# Substitutions in a minibinder against Weissella phosphatidylglycerophosphatase A

The starting design is a 63-residue, three-helix minibinder that rests its first and third helices on phosphatidylglycerophosphatase A from Weissella. All structures and outcomes here are computed predictions, with no experiment to confirm them.

Target: MLFTERDYYEDVVKMLKDRGVELPEIAELVVDGQKDHIPDLSMATAIDSVQHVLHKTEVQDAVMTGLALDDVAEAKQLPNPLQERISGDHGTYGIDEQLVMSILGVYGTISWTNFGYLDRLKPGIVGKLNDEQHNGGRVNTFIDDIVAAIAAAAEARIAHD

Starting design: DDDDYEYNRRMGRIIIRIVRYLMFGDGSTEEEIIELIEELMNSPNPDYAAFGEFFRRLLEARQ

This is the structural model for those sequences.
């Protein structure tokens, strides 16, 4: 088989980890989100689903793009007005939605509902990332939405199985 | 509205494609990337224009 497109799974797992996000923390969102529908959902199954989501090219592209932008903004390397909008977690209409849509679009409409819950309530690791930006001086403008979208997609994947 | 949605979708895909090229040299020719950067730079949205300027400077620094 000719590999015309590289698999960046290991790269994106490392990028997530370097920003303080471990896959089990994403899986916790999956278990909690599916608790009413699958009360005996194991962490092992949730982690497996998260891993499958991260193997999709569209997901890898979104993770790489969003985390790279958070990194560059945190290093203050962006031109204004973009630097201030990203550093301050001000709406960057378009790109943040497009990154989320790249992930959720792979898994259909139920994943959008799952994402809405996570984005509104910001539980667990999503809330931690949000708090780090507003209280801790980190730039997590894209990663918190991306993590929520990965969890939402992993929930949708399990619900269809 | 729908026109804003499709425009933002296109800009997002352009940004993703440029970042992929800059990080990994993937799939696109430099000429294609230059055209995409110019499309961003010409955006009436100041955020997309700033992305375009940033990417243009990164690309030029490689030369």
């Amino acid at each position: 088989m000719l590999f015309t497109e590289r698999d960046y799974y290991e790269d994106v797992v490392k990028m997530l980890k370097d920003r303080g996000v471990e896959l089990p923390e994403i899986a916790e969102l999956v278990v909690d989100g599916q608790k009413d529908h699958i009360p005996d959902l194991s962490m092992a199954t949730a982690i497996d689903s998260v891993q499958h989501v991260l193997h999709k090219t569209e997901v890898q592209d979104a993770v790489m793009t969003g985390l790279a932008l958070d990194d560059v903004a945190e290093a203050k390397q962006l031109p204004n007005p973009l630097q201030e909008r990203i550093s301050g977690d001000h709406g960057t209409y378009g790109i943040d939605e497009q990154l989320v849509m790249s992930i959720l679009g792979v898994y259909g409409t139920i994943s959008w509902t799952n994402f809405g819950y996570l984005d509104r309530l910001k539980p667990g690791i999503v809330g931690k990332l949000n708090d780090e930006q507003h209280n801790g001086g980190r730039v997590n403008t894209f990663i918190d939405d991306i993590v929520a979208a990965i969890a939402a997609a992993a929930e949708a994947r399990i619900a269809h199985d | 509205d729908d026109d804003d949605y499709e425009y933002n979708r296109r800009m997002g895909r352009i940004i993703i494609r440029i970042v992929r090229y800059l990080m990994f040299g993937d799939g696109s020719t430099e000429e294609e990337i230059i055209e995409l950067i110019e499309e961003l730079m010409n955006s009436p949205n100041p955020d997309y224009a700033a992305f375009g300027e940033f990417f243009r400077r990164l690309l030029e620094a490689r030369q």

Along binder helix 1, I16, V19, M23 and F24 cover a patch formed by target Y8, D61, M64, T65 and L99, while binder R20 forms salt bridges with target E5 and D61. On binder helix 3, F51 sits among target L69, L82 and I95, and F54 lies against target V72, L78 and P79. This design is the first running best.

## Y48M/F51L

Both substitutions fall in binder helix 3, where Y48 hydrogen-bonds to the backbone of target Y93 and F51 touches target L69, L82 and I95. Note on Y48M/F51L: predicted binding goes down. The variant has no reliable placement on the target, so its contacts cannot be read. Losing two aromatic rings may leave this hydrophobic surface poorly filled. The starting design stays.

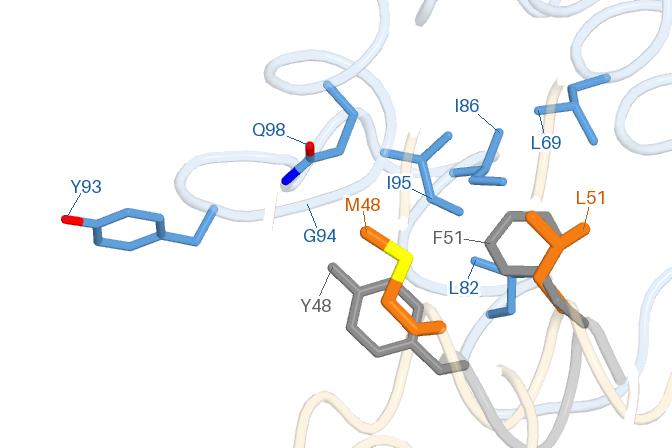
F51L and Y48M, with old side chains in gray, new ones in orange, and target residues including L69, L82, Y93 and I95 in blue. Dashes in these pictures mark polar contacts in a single prediction; the text follows the consensus of the predictions, so the two can differ.

## D47F/Y48F

In binder helix 3, D47 forms a salt bridge with target R85, and Y48 bonds to the target Y93 backbone. So, the D47F/Y48F variant versus the running best: the variant is predicted to bind tighter. F47 spreads across target L82, R85, T92, Y93 and I95, and F48 leans on target Y93. Broader nonpolar burial probably outweighs the two lost polar bonds, though the substitutions are not separated. Both carry forward.

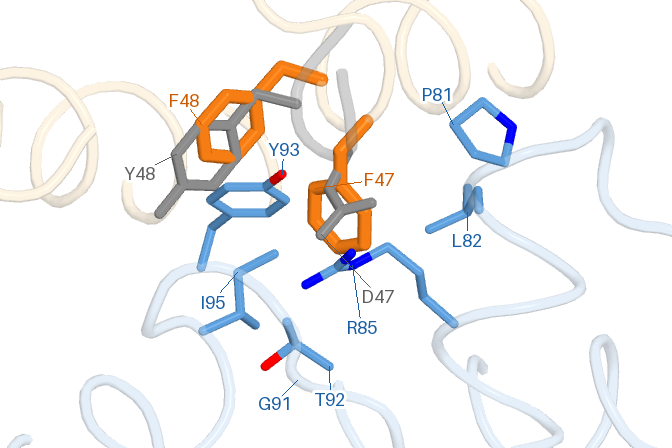
D47F and Y48F beside target L82, R85, T92, Y93 and I95.

## G12V

Binder G12, in helix 1, only grazes target Q98. Against the target, G12V makes for a better predicted binder. V12 reaches target I95 and Q98, and elsewhere binder D26 gains a hydrogen bond to target Y8. A small nonpolar side chain likely fills space that glycine leaves empty, and may also steady the helix. V12 joins the running best.

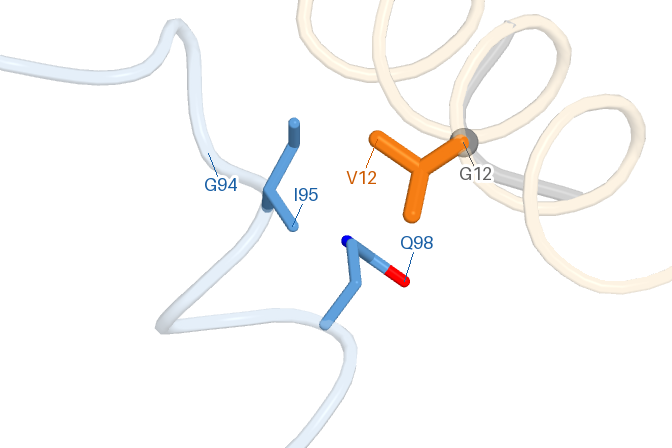
G12V with target G94, I95 and Q98.

## F51Y/R57W

In binder helix 3, F51 nestles among target L69, L82 and I95, while R57 has no lasting partner on the target. Note on F51Y/R57W: predicted binding goes down sharply. No dependable bound arrangement emerges. Burying a tyrosine hydroxyl among aliphatic side chains could be costly, although the tryptophan may contribute too. Neither is kept.

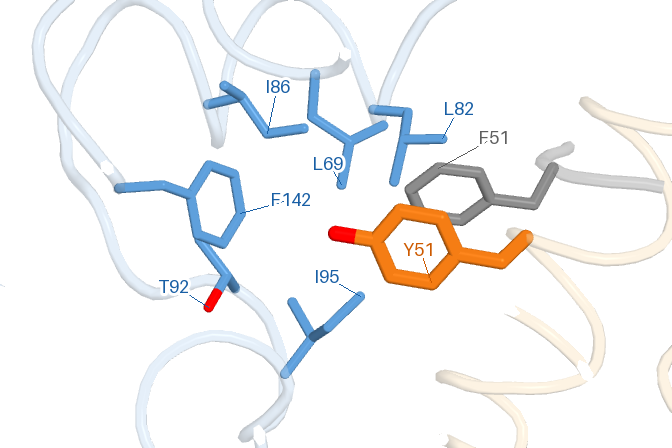
F51Y among target L69, L82, I86 and I95.

## N8I/D26Q/P46V

Binder N8 in helix 1 brushes target Y93, loop residue D26 touches and hydrogen-bonds to target Y8, and P46 in helix 3 skims target P81. So, this variant versus the running best: the variant is expected to bind more weakly. I8 meets target G94, Q26 keeps the hydrogen bond but loses the packing, and V46 makes no regular contact. Looser loop packing or the loss of proline at the start of a helix may be responsible. The variant is dropped.

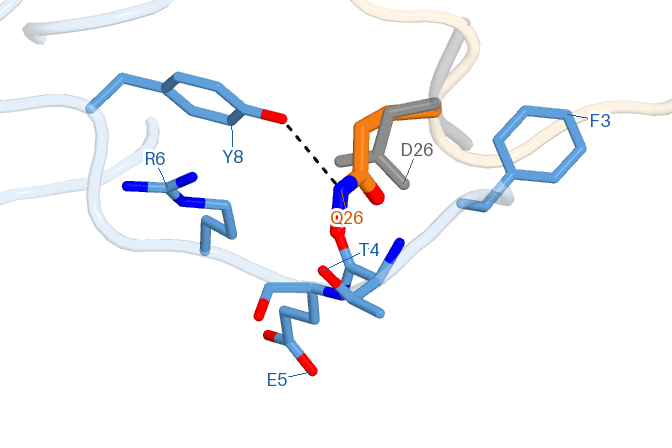
D26Q near target E5, R6 and Y8.

## M23R/F48I/F51K

Binder M23 in helix 1 lies on target M15 and M64. In helix 3, F48 touches target Y93, and F51 touches target L69, L82 and I95. Against the target, M23R/F48I/F51K makes for a much worse predicted binder. Its position becomes uncertain, plausibly because two positive charges land on hydrophobic patches, where shedding their water is expensive. The running best stands.

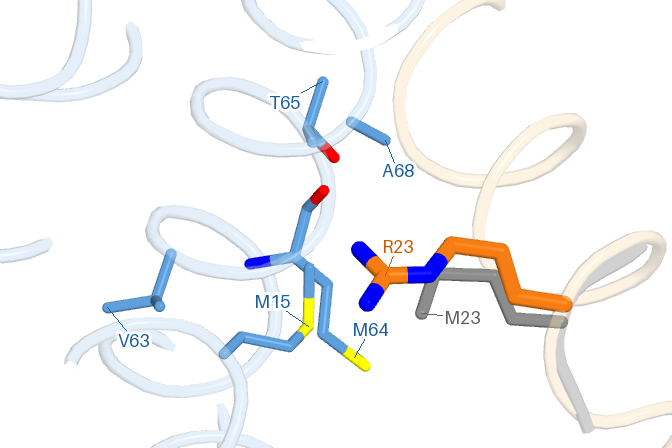
M23R, with the variant laid onto the earlier design's pose, near target M15, M64, T65 and A68.

## R9S/I15E/I16N

Along binder helix 1, R9 rests on target Q98, I15 lightly meets target T65 and I95, and I16 covers target D61, T65 and L99. Note on R9S/I15E/I16N: computed binding falls steeply. The variant finds no convincing fit. Polar replacements for two isoleucines probably erode the helix's nonpolar face, though no single substitution can be blamed. All three are discarded.

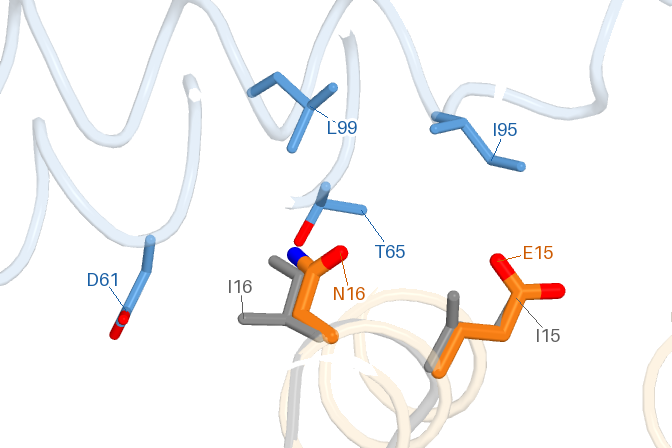
I16N and I15E, overlaid on the earlier design's pose, with target D61, T65, I95 and L99.

## F48T/F51V/R57S

On binder helix 3, F48 contacts target Y93, F51 contacts target L69, L82 and I95, and R57 stays off the interface. So, this variant versus the running best: the variant is predicted to bind far more weakly. It cannot be placed with confidence. Threonine and valine are short and β-branched, so they may both underfill the space the rings occupied and weaken the helix. Nothing carries forward.

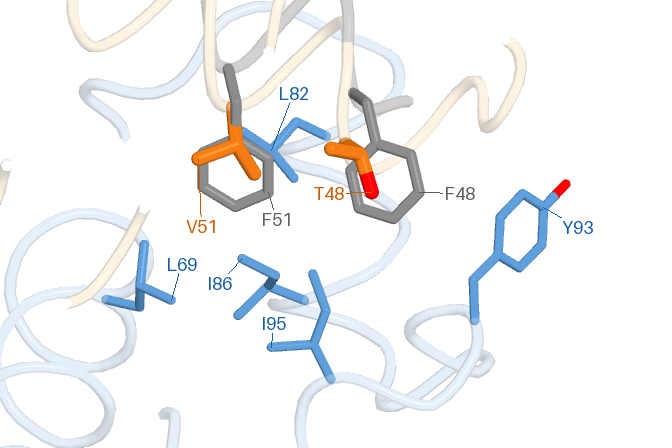
F51V and F48T with target L69, L82, I86, Y93 and I95.

## R13L/S28A

Neither binder R13, in helix 1, nor S28, in the following loop, holds a contact with the target. Against the target, R13L/S28A makes for a better binder in the prediction. The new residues also stay clear of it, and binder F54 loses touch with target V72. The contacts do not explain the gain, which might come from the binder's own fold. Both substitutions are kept.

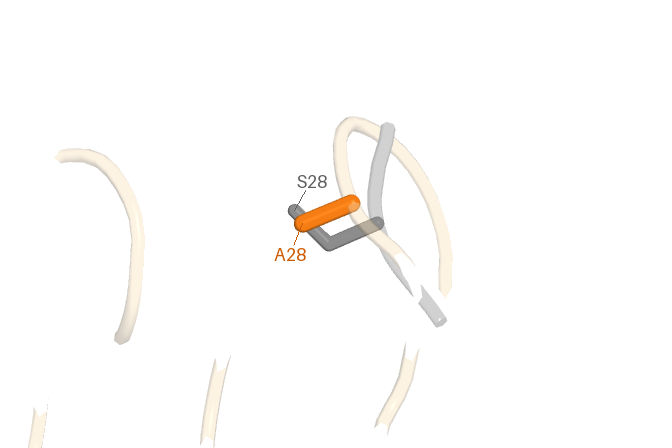
S28A, with no target residue close enough to draw.

## M41E

Binder M41 sits in helix 2, away from the interface. Note on M41E: predicted binding stays about where it was. E41 likewise finds no partner, and new contacts from binder P46, E53 and F54 to target P81, P79 and V72, respectively, bring no clear benefit. The position seems to tolerate a charge, but the running best retains M41.

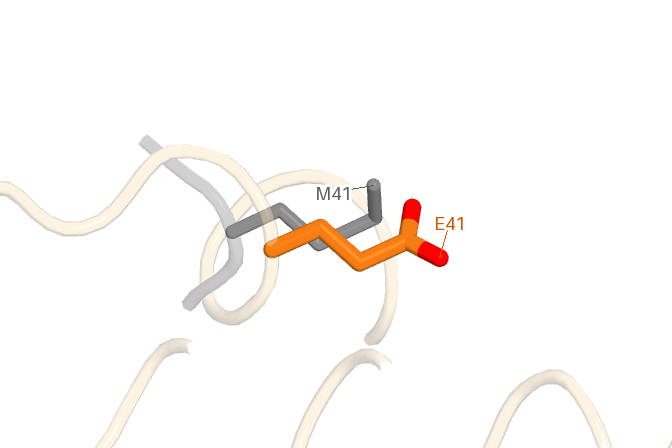
M41E, with no target residue within drawing range.

## D1S/D4E/I18A

Binder D1 at the N-terminus, and D4 and I18 in helix 1, have no persistent target contacts. So, the D1S/D4E/I18A variant versus the running best: the variant binds tighter as modelled. None of the new side chains engages the target, but binder L13 takes over from R9 in packing against target Q98. Helix 1 may settle a little differently, though the contacts give no firm explanation. All three carry forward.

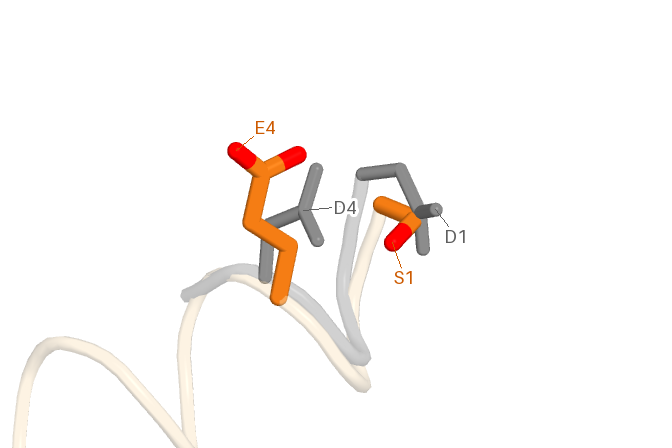
D1S and D4E, with no target residue near enough to show.

## I14P/M41E/R57T

Binder I14, M41 and R57 lie in helices 1, 2 and 3, respectively, all outside the interface. Against the target, I14P/M41E/R57T makes for a worse predicted binder. The replacements stay outside too, yet binder M23 slides from target M15 and M64 to A68, and binder F24 trades target D11 for M15 and A68. Proline lacks the backbone hydrogen a helix needs and may distort helix 1. The variant is set aside.

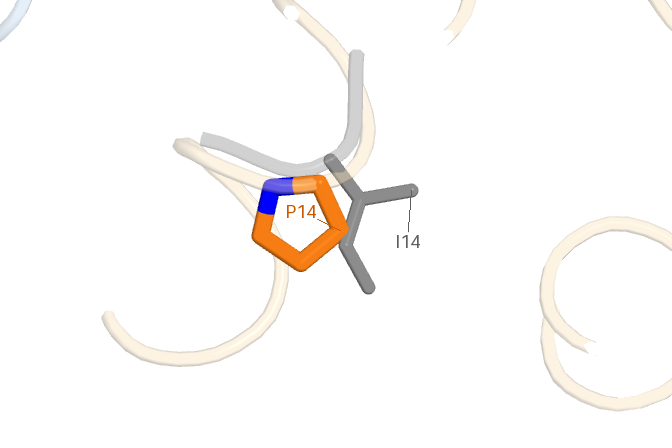
I14P, with no target residue close enough to appear.

## I14P/M41E

The same substitutions at binder I14 and M41, neither a contact residue, now come with R57 intact. Note on I14P/M41E: modelled binding goes down. Binder M23 again leaves target M15 and M64 for A68, and binder F24 loses target Y8. Since M41E alone is roughly neutral in an earlier design, proline is the likely cause, apparently disturbing contacts several turns along the helix. The running best is unchanged.

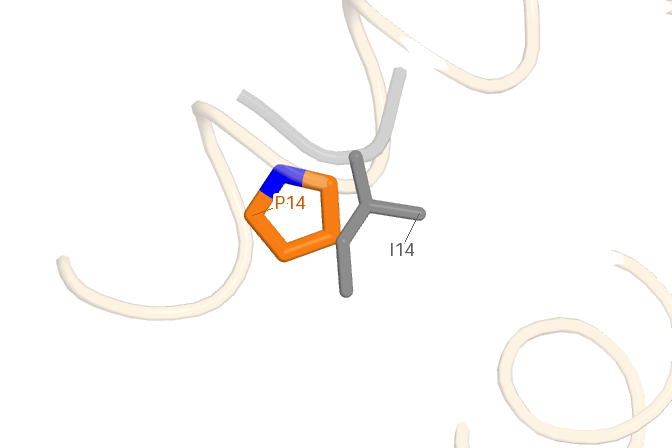
I14P, without any target residue in drawing range.

## Y5R/F47H/R57L

Binder Y5 in helix 1 grazes target M101. In helix 3, F47 spans target L82, R85, T92, Y93 and I95, while R57 has no regular partner. So, this variant versus the running best: the variant is computed to bind much more weakly. H47 touches target P81 and Y93 and hydrogen-bonds to the latter, while R5 and L57 stay unengaged. The new bond probably cannot repay the lost hydrophobic coverage. None of the three is kept.

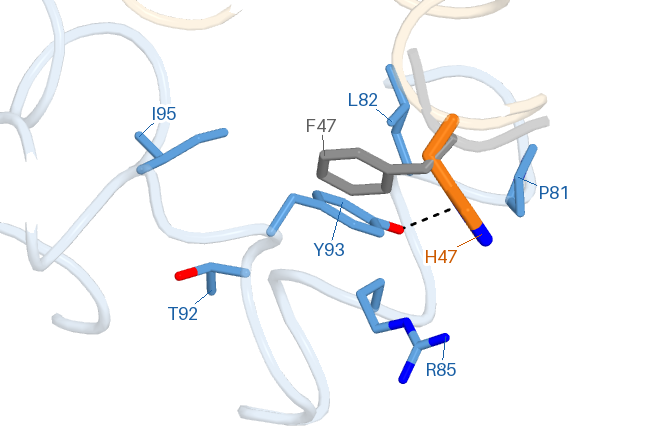
F47H with target P81, L82, R85, T92, Y93 and I95.

## Y5A/F47L

Binder Y5 again starts at the edge of target M101, and F47 across target L82, R85, T92, Y93 and I95. Against the target, Y5A/F47L makes for a far worse predicted binder. L47 keeps those partners except target R85, while binder F48 loses target Y93 and binder L13 loses target Q98. Hydrophobicity alone may not replace a broad, flat ring. However, both variants that replace F47 also remove Y5, so its loss could matter. The running best keeps both aromatics.

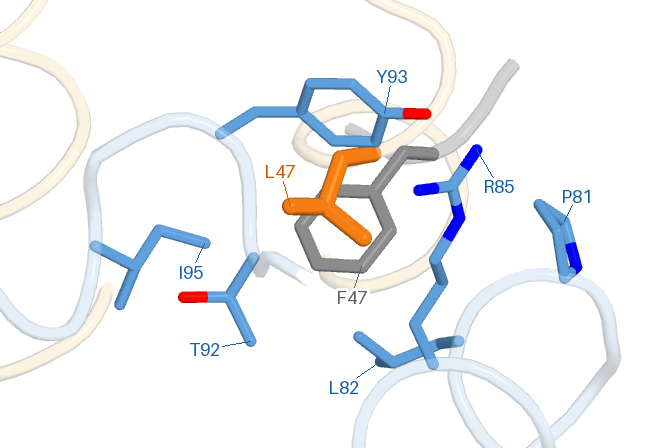
F47L beside target L82, R85, T92, Y93 and I95.

## R20K/N45H/F51D

Binder R20 in helix 1 pairs with target D61, loop residue N45 touches target Y93, and F51 in helix 3 contacts target L69, L82 and I95. Note on R20K/N45H/F51D: expected binding drops a long way. No trustworthy complex results. Lysine preserves the positive charge, so the likeliest culprit is the aspartate, a carboxylate facing nonpolar side chains. The variant is dropped.

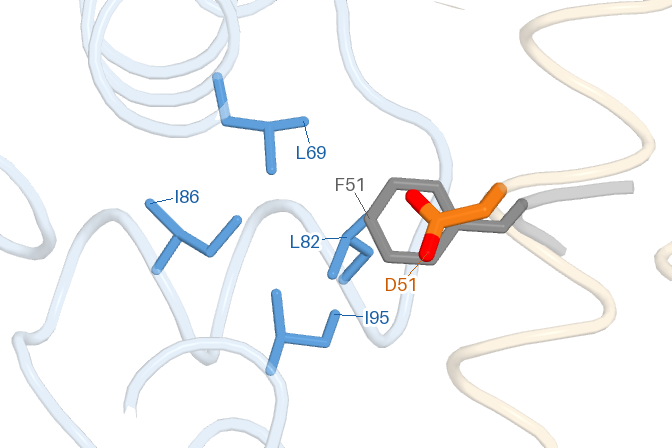
F51D among target L69, L82, I86 and I95.

## V12A/E53I/F54Y

Binder V12 in helix 1 touches target I95 and Q98. In helix 3, E53 has no stable contact, and F54 lies on target L78 and P79. So, this variant versus the running best: the variant is predicted to bind tighter. A12 and Y54 keep the same partners, and I53 gains none. Binder N8 now meets target Y93, and binder F48 reaches target I95. Alanine may still fill the gap glycine left while allowing a closer fit, but the credit cannot be divided. All three carry forward.

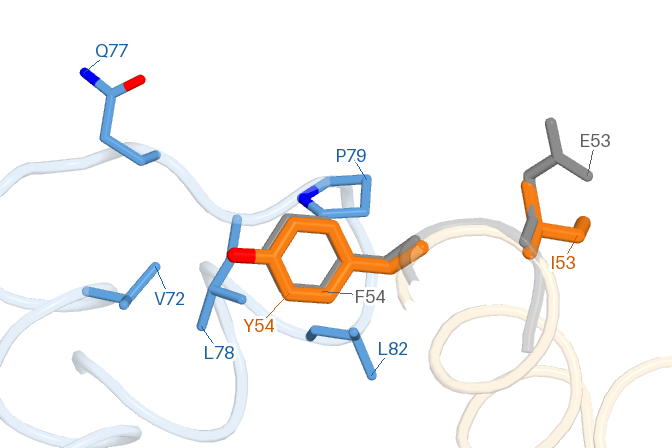
F54Y and E53I near target V72, Q77, L78, P79 and L82.

## R20E/G25I/A50I

Binder R20 forms the salt bridge to target D61, G25 sits in a loop clear of the target, and A50 in helix 3 abuts target L82. Against the target, R20E/G25I/A50I makes for a much worse binder by prediction. The bound position is unresolved. Glutamate would be expected to repel target D61, while the isoleucines may strain the loop and crowd target L82. The running best stays.

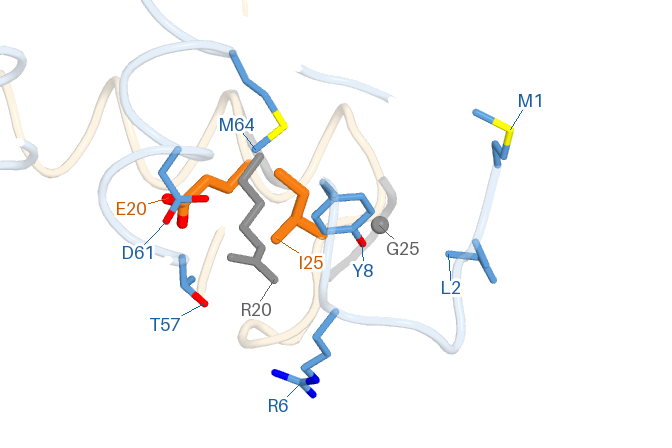
R20E and G25I, superimposed on the earlier design's pose, with target R6, Y8, T57, D61 and M64.

## R20W/D26Y/A50W

Binder R20 pairs with target D61, loop residue D26 hydrogen-bonds to target Y8, and A50 sits against target L82. Note on R20W/D26Y/A50W: predicted binding goes down heavily. No clear binding mode remains. Tryptophan cannot form the salt bridge, and three bulky rings may be more than these sites can hold. None is adopted.

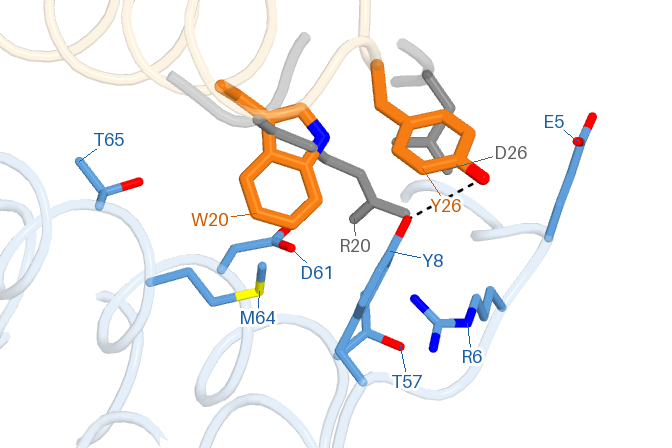
R20W and D26Y near target E5, R6, Y8, D61 and M64.

## The combined substitutions

The overall best is the design reached with V12A/E53I/F54Y. It differs from the start by D1S/D4E/G12A/R13L/I18A/S28A/D47F/Y48F/E53I/F54Y and is predicted to bind far better, with a confidently modelled interface.

Final design: SDDEYEYNRRMALIIIRAVRYLMFGDGATEEEIIELIEELMNSPNPFFAAFGIYFRRLLEARQ

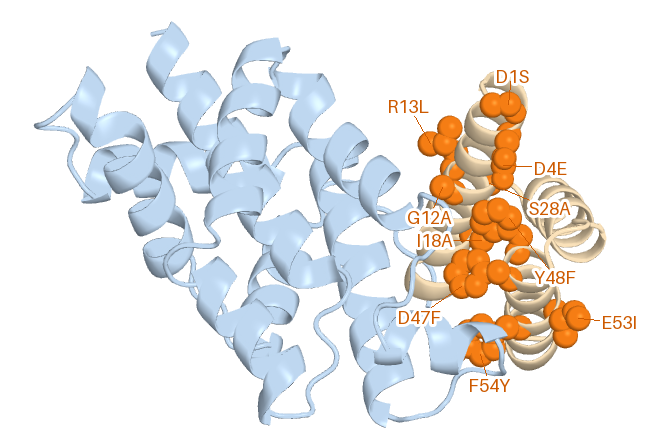
The whole final complex, with the target in pale blue, the binder in pale orange, and side chains that differ from the start as orange spheres.

## What this target wants from a binder

The predictions favor an aromatic cluster on binder helix 3: F47 across target L82, R85, T92, Y93 and I95, F48 on target Y93 and I95, and F51 among target L69, L82 and I95. Every variant that replaces F51 loses its defined placement, although each also carries other substitutions. Nearby, the favored design has a small A50 against target L82 and an aromatic ring at binder position 54 over target L78 and P79.

On binder helix 1, the predictions favor a small nonpolar side chain at position 12, facing target I95 and Q98. Valine beats glycine on its own, and alanine serves in the best design. Hydrophobic I15, I16, V19, M23 and F24 continue that face, with binder R20 pairing with target D61 and binder D26 bonding to target Y8. Some gains come from positions with no direct contact, so the rest of the binder appears to matter too.

The changes to avoid, as inferred from variants with several substitutions, are charged or polar groups on the hydrophobic patches, smaller replacements for binder F47 or F51, proline within helix 1, and loss of the R20 salt bridge together with added bulk at binder position 50.